The target is an ADF-H domain-containing protein from Streptomycetaceae.

Target sequence: MVIVDKSGTAETYDDFLDQLPADEPRFVVYDLAFTVGGGERRKISLISWCPEGTTTKLRMVHSSTYNQVRNVLDGVAMYVQATDISDVEYSELVSRAS

Starting nanobody, numbered sequentially along the chain: QVQLQESGGGLVQPGGSLRLSCAASGSISSFASMGWYRQAPGKQRELVAAILKSGRTYYADSVKGRFTISRDNAKNTVYLQMNSLKPEDTAVYYCTARDSVDRRRYWGQGTQVTVSS

Folding the sequences together gives this model.
Amino acid sequence: MVIVDKSGTAETYDDFLDQLPADEPRFVVYDLAFTVGGGERRKISLISWCPEGTTTKLRMVHSSTYNQVRNVLDGVAMYVQATDISDVEYSELVSRAS
Amino acid sequence: QVQLQESGGGLVQPGGSLRLSCAASGSISSFASMGWYRQAPGKQRELVAAILKSGRTYYADSVKGRFTISRDNAKNTVYLQMNSLKPEDTAVYYCTARDSVDRRRYWGQGTQVTVSS
């Protein structure tokens, strides 16, 4: 089980996306910074990354671990389940956060 | 429904190049992502490259620097330029697309790429 703790804005978000493995699951705690109506907002997001190329064994371990990860986290305002990189685009997360 | 048709596969020597094409029956601007997966015998299907609606690209580490994904909206086609090919790149390559609205993933039938010394 790998938990990744990240934060950023539109300018740094793409660096995070480049680090997601194509064939391994991750849990990402991302402190998302964005602008709504001229004001800055921040929401802590839990991203469950389980890409299409994940093996059955890794997918099962990832799924069984999800509740444990949620139980130890505090202050999460948004939950994202992602199997494709388009599920975690900055604009997609901002749309859900807004 | 969406149909995806791959072409451009074949047999090539190590170090060679191929360009794969994927023609879509619908407008590719309606997809959240398009891309390529590959599957070697006895292995799981793995992501090779993706291009997002925004134009952003994403690559598996094993192909970074050697493969380039691109698209041509006028031709409704996505391309994978594969350079410096290695025997390890031998696989069936599948075009895939993720629809923006219904979130369904569509697959082509695949095209064989064989890199043989």

Every structure and outcome here is computed, so statements about binding describe a predicted interface and have not been checked by experiment.

What happens when CDR1 of the nanobody takes p.Ser33Tyr? Ser33 makes a hydrogen bond to the target's Asp84. The substitution is predicted to be severely damaging, and no reliable pose emerges. A tyrosine ring may be too bulky for a place where a small hydroxyl sits against the target.

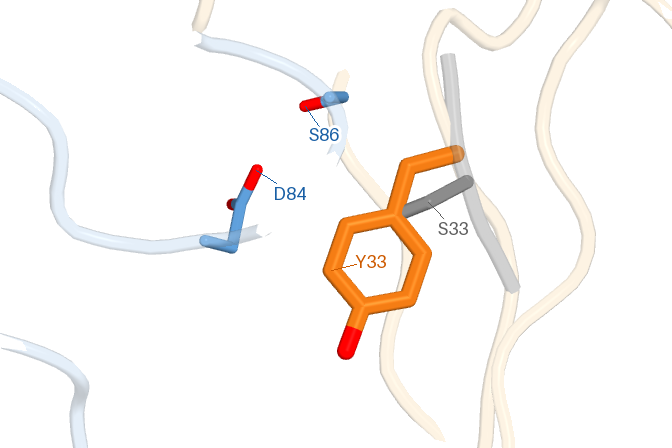
The p.Ser33Tyr substitution near Asp84 and Ser86, with the old side chain in gray, the new one in orange and target residues in blue. Throughout, dashed lines are the polar contacts of just the one model drawn; the discussion ignores those that don't recur across predictions.

How does p.Leu52Met fare in CDR2? Leu52 rests against the target's Ile85, Ser86 and Glu89. This candidate comes out behind in the prediction, with its placement on the target uncertain. Methionine is also hydrophobic, but its flexible, unbranched chain probably fills this spot less snugly.

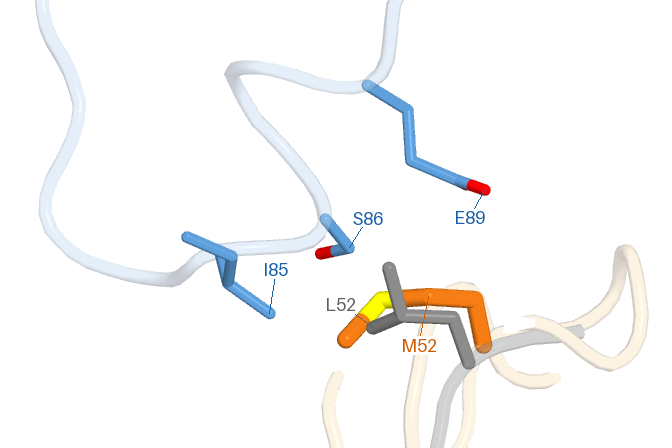
The p.Leu52Met substitution beside target residues Ile85, Ser86 and Glu89.

What does p.Tyr58Val do, further along CDR2? Tyr58 hydrogen-bonds to the target's backbone at Leu20 and Ala22 and lies against its Ile85. Predicted binding is sharply reduced, and the complex cannot be modelled with confidence. Valine is much shorter and has no hydroxyl, so it presumably loses both the packing and the hydrogen bonds.

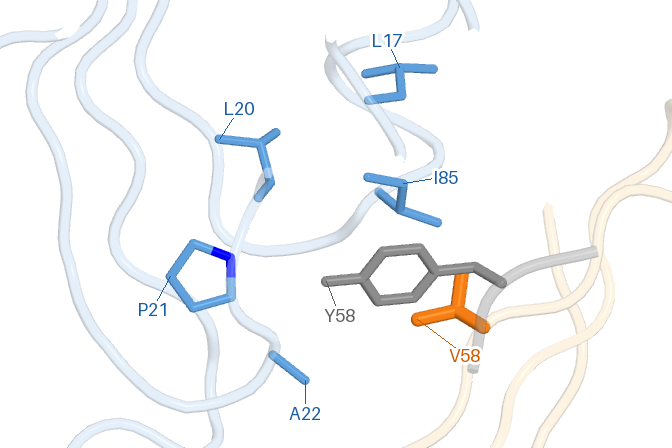
The p.Tyr58Val substitution with target residues Leu20, Ala22 and Ile85.

And p.Tyr58Glu, a polar replacement for the same backbone-binding tyrosine? It is computed to be strongly unfavorable, again without a dependable pose. Glutamate can accept hydrogen bonds, but it cannot ordinarily donate one or supply a ring, and its charge is likely a poor match for the target's Ile85.

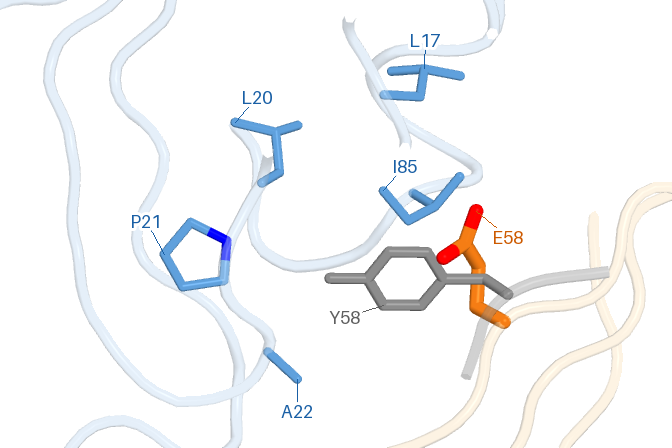
The p.Tyr58Glu substitution with target residues Leu20, Ala22 and Ile85.

What about p.Ser33Asp, which changes the serine bonded to the target's Asp84? The candidate is inferior by the score, and its binding mode is unresolved. Aspartate is fairly small, but it would probably set one negative charge against another. Together with the tyrosine result, this suggests that the position suits a small, neutral side chain.

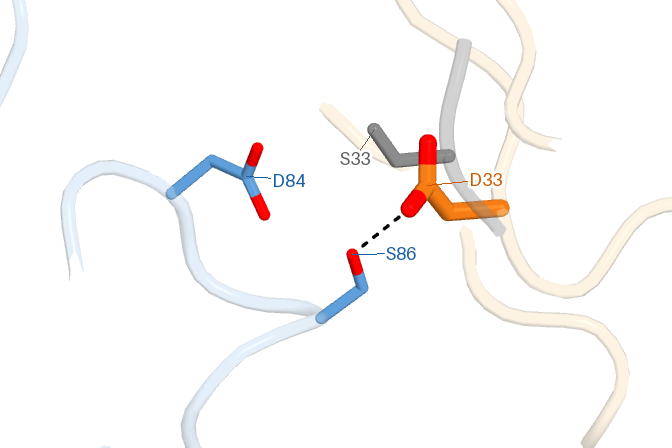
The p.Ser33Asp substitution near target residues Asp84 and Ser86.

Where does p.Leu52Tyr lead, with a ring replacing the leucine that meets the target's Ile85, Ser86 and Glu89? Predicted binding is reduced, and no trustworthy arrangement of the two proteins appears. Neither a flexible chain nor an aromatic ring matches leucine, so its compact, branched shape may be what counts. The starting design remains the parent, the design on which each new substitution is made.

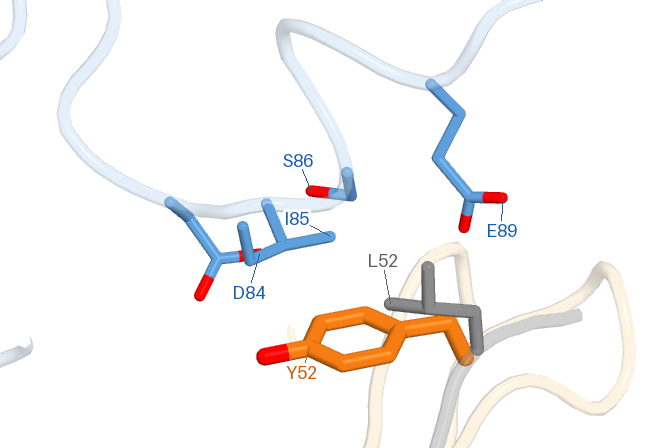
The p.Leu52Tyr substitution beside target residues Ile85, Ser86 and Glu89.

What is the effect of p.Arg56Lys in CDR2? Arg56 forms salt bridges with the target's Asp14 and Asp18, packs against Asp14 and Leu17, and hydrogen-bonds to the Asp14 backbone. The candidate comes out ahead in the prediction and becomes the parent. Lys56 keeps only the Asp14 packing and the Asp18 salt bridge.

Elsewhere, the binder gains hydrogen bonds from its Ser54 backbone to Glu89 and from its Lys64 to the Asp18 backbone, and its Tyr58 settles against Ala22. Its Tyr37 and Gln44 lose contact with the target's Glu52 and Thr55. The slimmer lysine may let the loop seat better, repaying the contacts it gives up.

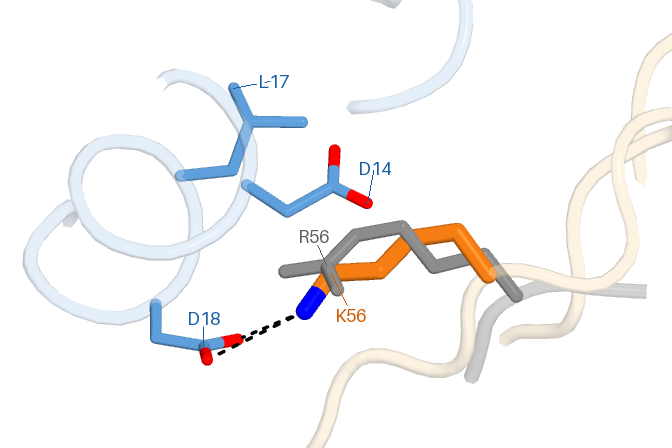
The p.Arg56Lys substitution facing target residues Asp14, Leu17 and Asp18.

How does another exchange of basic residues, p.Lys53Arg, play out? Lys53, in CDR2, only grazes the target's Glu89. Predicted binding is essentially unchanged, and the parent stays. Arg53 finds no lasting partner, and the binder's Ser54 loses its backbone bond to Glu89. Either positive side chain seems acceptable at this edge of the interface.

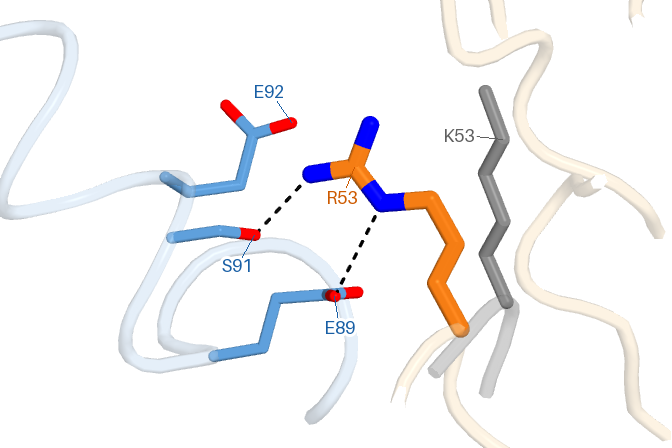
The p.Lys53Arg substitution near target residues Glu89, Ser91 and Glu92.

What comes of p.Thr57Arg, at a CDR2 residue that just brushes the target's Asp18? It is computed to be favorable and is carried forward. Arg57 has no more contact with Asp18 than threonine did, but the interface shifts around it. The binder's Ser33 now bonds to Glu89, and its Tyr37 bonds to Asp84 and returns to Glu52. The hydrogen bonds from its Ser54 to Glu89 and from its Lys64 to Asp18 disappear. Direct contacts at position 57 do not explain the gain, though extra positive charge may suit this acidic surface.

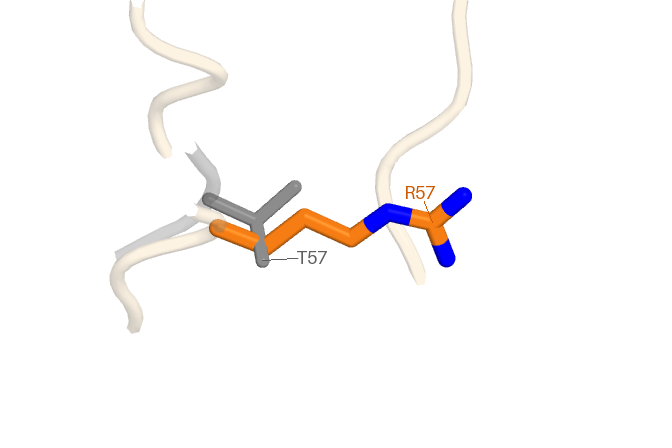
The p.Thr57Arg substitution, with no target residue close enough to be drawn.

Turning to CDR3, how does p.Arg98Leu compare with the parent? Arg98 makes a salt bridge with the target's Asp87 and leans on its Ser86. This candidate falls far behind in the prediction. Leu98 lies against Asp84 instead, the binder's Tyr37 loses its hold on that aspartate, and its Ser33 switches there from Glu89. The binder's Glu46 also ends up near the target's Asp23, a like charge. The lost salt bridge probably helped to anchor the whole pose.

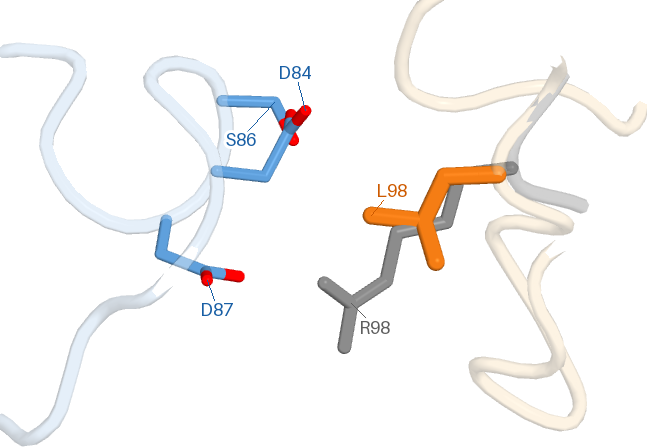
The p.Arg98Leu substitution with target residues Asp84, Ser86 and Asp87, the old binder laid onto the new pose.

What does p.Arg105Asn mean for the same loop? Arg105 forms salt bridges with the target's Glu52 and Asp84 and also packs against the latter. The substitution is predicted to be damaging. Asn105 still touches Glu52 and hydrogen-bonds to Asp84, but the binder's Tyr37 again leaves Asp84 and its Glu46 again approaches Asp23. A neutral amide apparently cannot replace a positive charge between two acids.

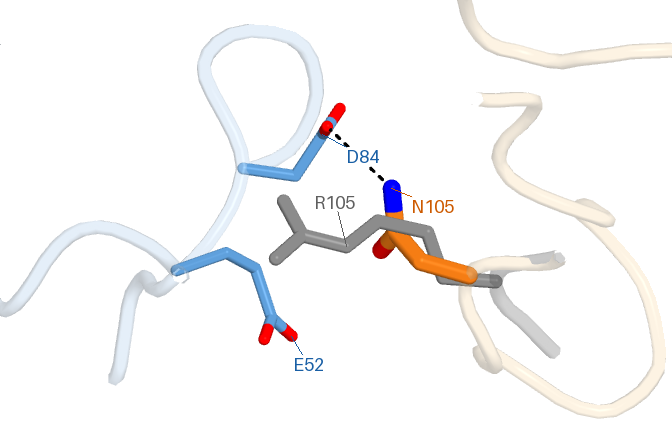
The p.Arg105Asn substitution with target residues Glu52 and Asp84, the old binder laid onto the new pose.

How does the interface respond to p.Tyr58Met? In this parent, Tyr58 bonds to the target's backbone at Leu20 and Ala22 and nestles against Ala22 and Ile85. The candidate is far inferior by the score. Met58 touches the target's Leu20, Ala22, Trp49 and Ile85, but the backbone hydrogen bonds are gone, as are the contacts between the binder's Tyr37 and Asp84. Hydrophobic packing alone seems insufficient here.

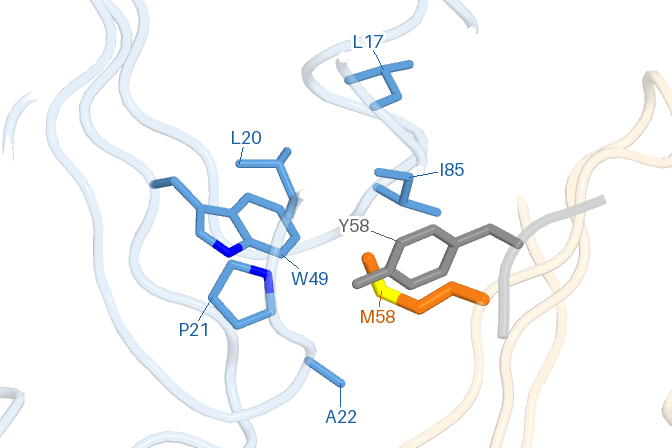
The p.Tyr58Met substitution among target residues Leu20, Ala22, Trp49 and Ile85.

What follows from p.Lys53Met? By now Lys53 is more engaged, lying against the target's Glu89, bonding to it through the backbone, and hydrogen-bonding to Ser91. Predicted binding is reduced. Met53 makes only a glancing contact with Glu89. Since arginine was tolerated in an earlier parent, the likely requirement is a positive, hydrogen-bonding tip, which methionine lacks.

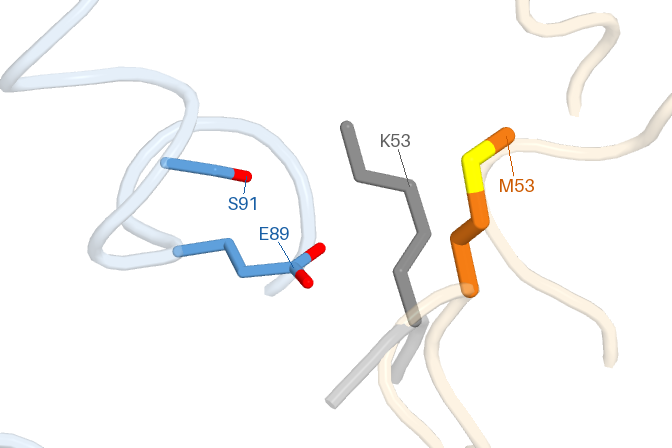
The p.Lys53Met substitution near target residues Glu89 and Ser91.

Where does p.Tyr58Leu land, replacing the tyrosine that links the target's Leu20, Ala22 and Ile85? It is computed to be highly unfavorable and yields no convincing pose. Like valine, glutamate and methionine, leucine lacks a rigid ring tipped with a hydroxyl. That combination probably lets tyrosine pack and reach the backbone at once, although these variants do not separate the two roles.

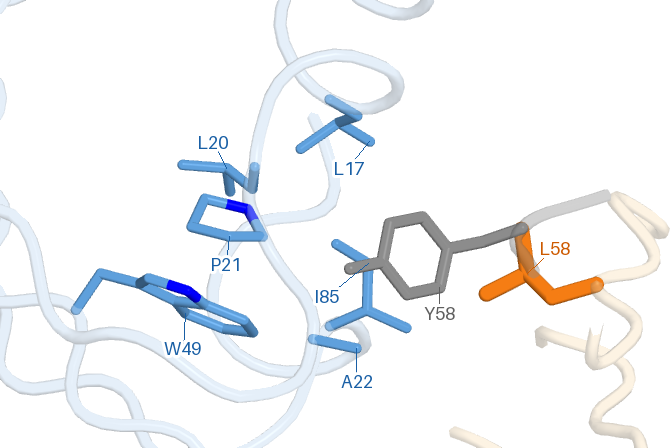
The p.Tyr58Leu substitution with target residues Leu20, Ala22, Trp49 and Ile85.

What difference does one methyl group make in p.Ser54Thr? In the current parent, this CDR2 serine hydrogen-bonds to the target's Asp14. The candidate comes out behind in the prediction. Thr54 loses that bond and only skims Glu89, while the neighboring Lys53 stops packing against Glu89. The branched side chain may keep the hydroxyl from pointing where it did in serine.

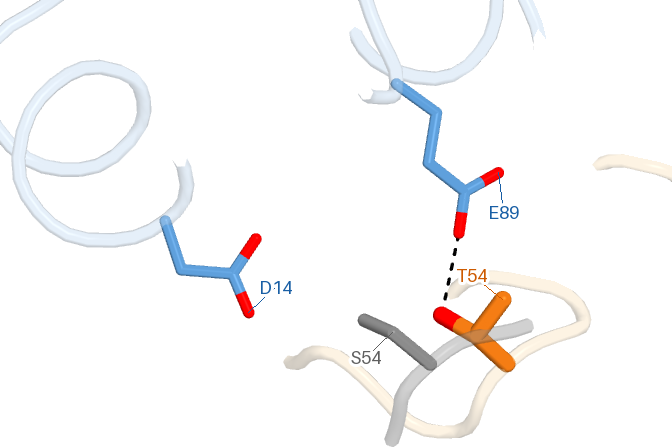
The p.Ser54Thr substitution with target residues Asp14 and Glu89.

And p.Ser54Lys, which gives the partner of the target's Asp14 a positive charge? This substitution is predicted to be damaging. Lys54 misses Asp14 and makes only faint contact with Glu89 and Ser91. The binder's Arg98 and Arg103 gain salt bridges to Asp84 and Asp87, respectively, but its Tyr37 loses Asp84 and its Ser33 loses Glu89. Both replacements suggest that small size matters here, even with acids nearby.

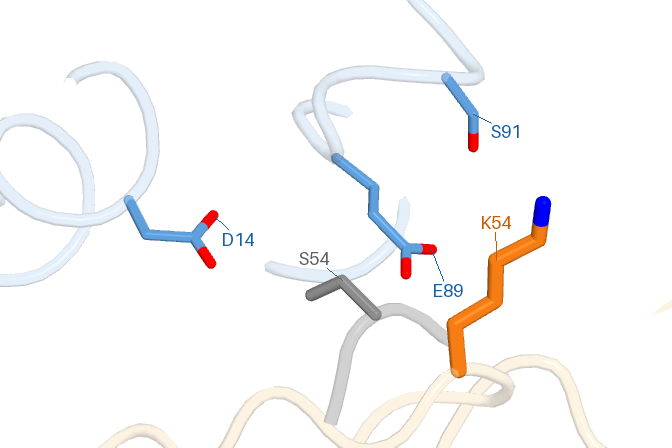
The p.Ser54Lys substitution with target residues Asp14, Glu89 and Ser91.

Back in CDR1, what does p.Phe31Leu do? Phe31 has no persistent contact with the target. The candidate is superior by the score and becomes the parent. Leu31 has no such contact either. The binder's Arg98 gains a hydrogen bond to Ser86, while its Ser33 loses the bond to Glu89 and its Lys53 loses the Glu89 packing and the Ser91 bond. These changes do not explain the improvement, which may be an indirect effect of loop shape.

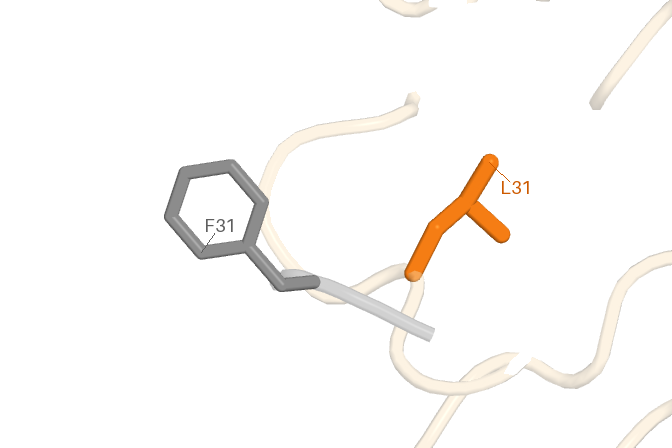
The p.Phe31Leu substitution, with no target residue near enough to be shown.

How does p.Lys56His turn out? Lys56 rests on the target's Asp14 and forms a salt bridge with its Asp18. The substitution is predicted to be tolerated, with no clear gain, so lysine is kept. His56 preserves the Asp14 packing and hydrogen-bonds to Asp18, which the binder's Tyr58 now touches too. A full positive charge therefore seems optional, provided the side chain can still bond to Asp18.

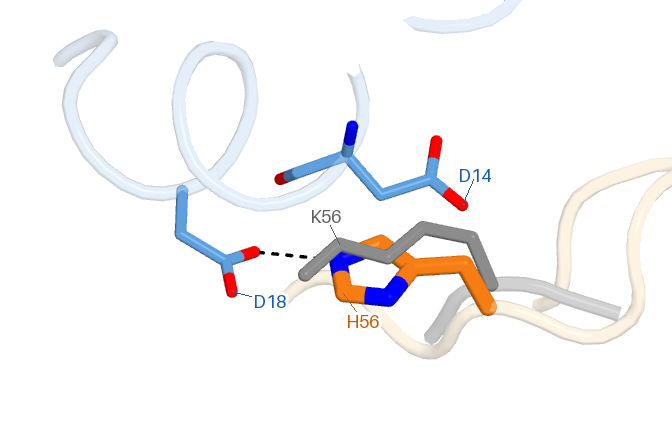
The p.Lys56His substitution facing target residues Asp14 and Asp18.

The best design overall carries p.Phe31Leu/p.Arg56Lys/p.Thr57Arg. It comes out far ahead of the starting nanobody in the prediction, and its interface is modelled with confidence.

Final sequence: QVQLQESGGGLVQPGGSLRLSCAASGSISSLASMGWYRQAPGKQRELVAAILKSGKRYYADSVKGRFTISRDNAKNTVYLQMNSLKPEDTAVYYCTARDSVDRRRYWGQGTQVTVSS

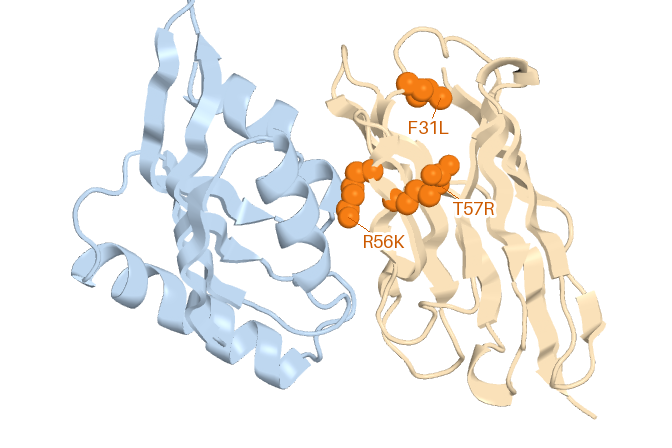
The final complex, with the target in pale blue, the binder in pale orange and the side chains that differ from the start as orange spheres.

For this target, the predictions favor a binder that meets a largely acidic surface with well-placed positive charges, around a closely fitted core. In that core, the binder's Tyr58 packs against the target's Leu17 and Ile85 and bonds to the backbone of Leu20 and Ala22, and every replacement tried carries a large predicted cost. The binder's compact Leu52 covers Ile85 and Glu89, while its framework residues Leu47 and Tyr37 add contacts with Ile85 and Asp84, respectively.

Around the core, the predictions favor keeping the binder's Arg98 opposite Asp87 and its Arg105 opposite Asp84. Its Arg103 and Arg45 also pair with the target's Glu92 and Glu52, though neither was varied. Position 56 does best with lysine or histidine toward Asp18, position 53 suits a basic residue, and positions 33 and 54 prefer serine to the alternatives tried. Leu31 and Arg57 are favored despite having little or no direct contact. The changes to avoid are removing Tyr58, neutralizing the binder's Arg98, Arg105 or Lys53, reshaping Leu52, enlarging either serine, and placing an acid opposite the target's Asp84.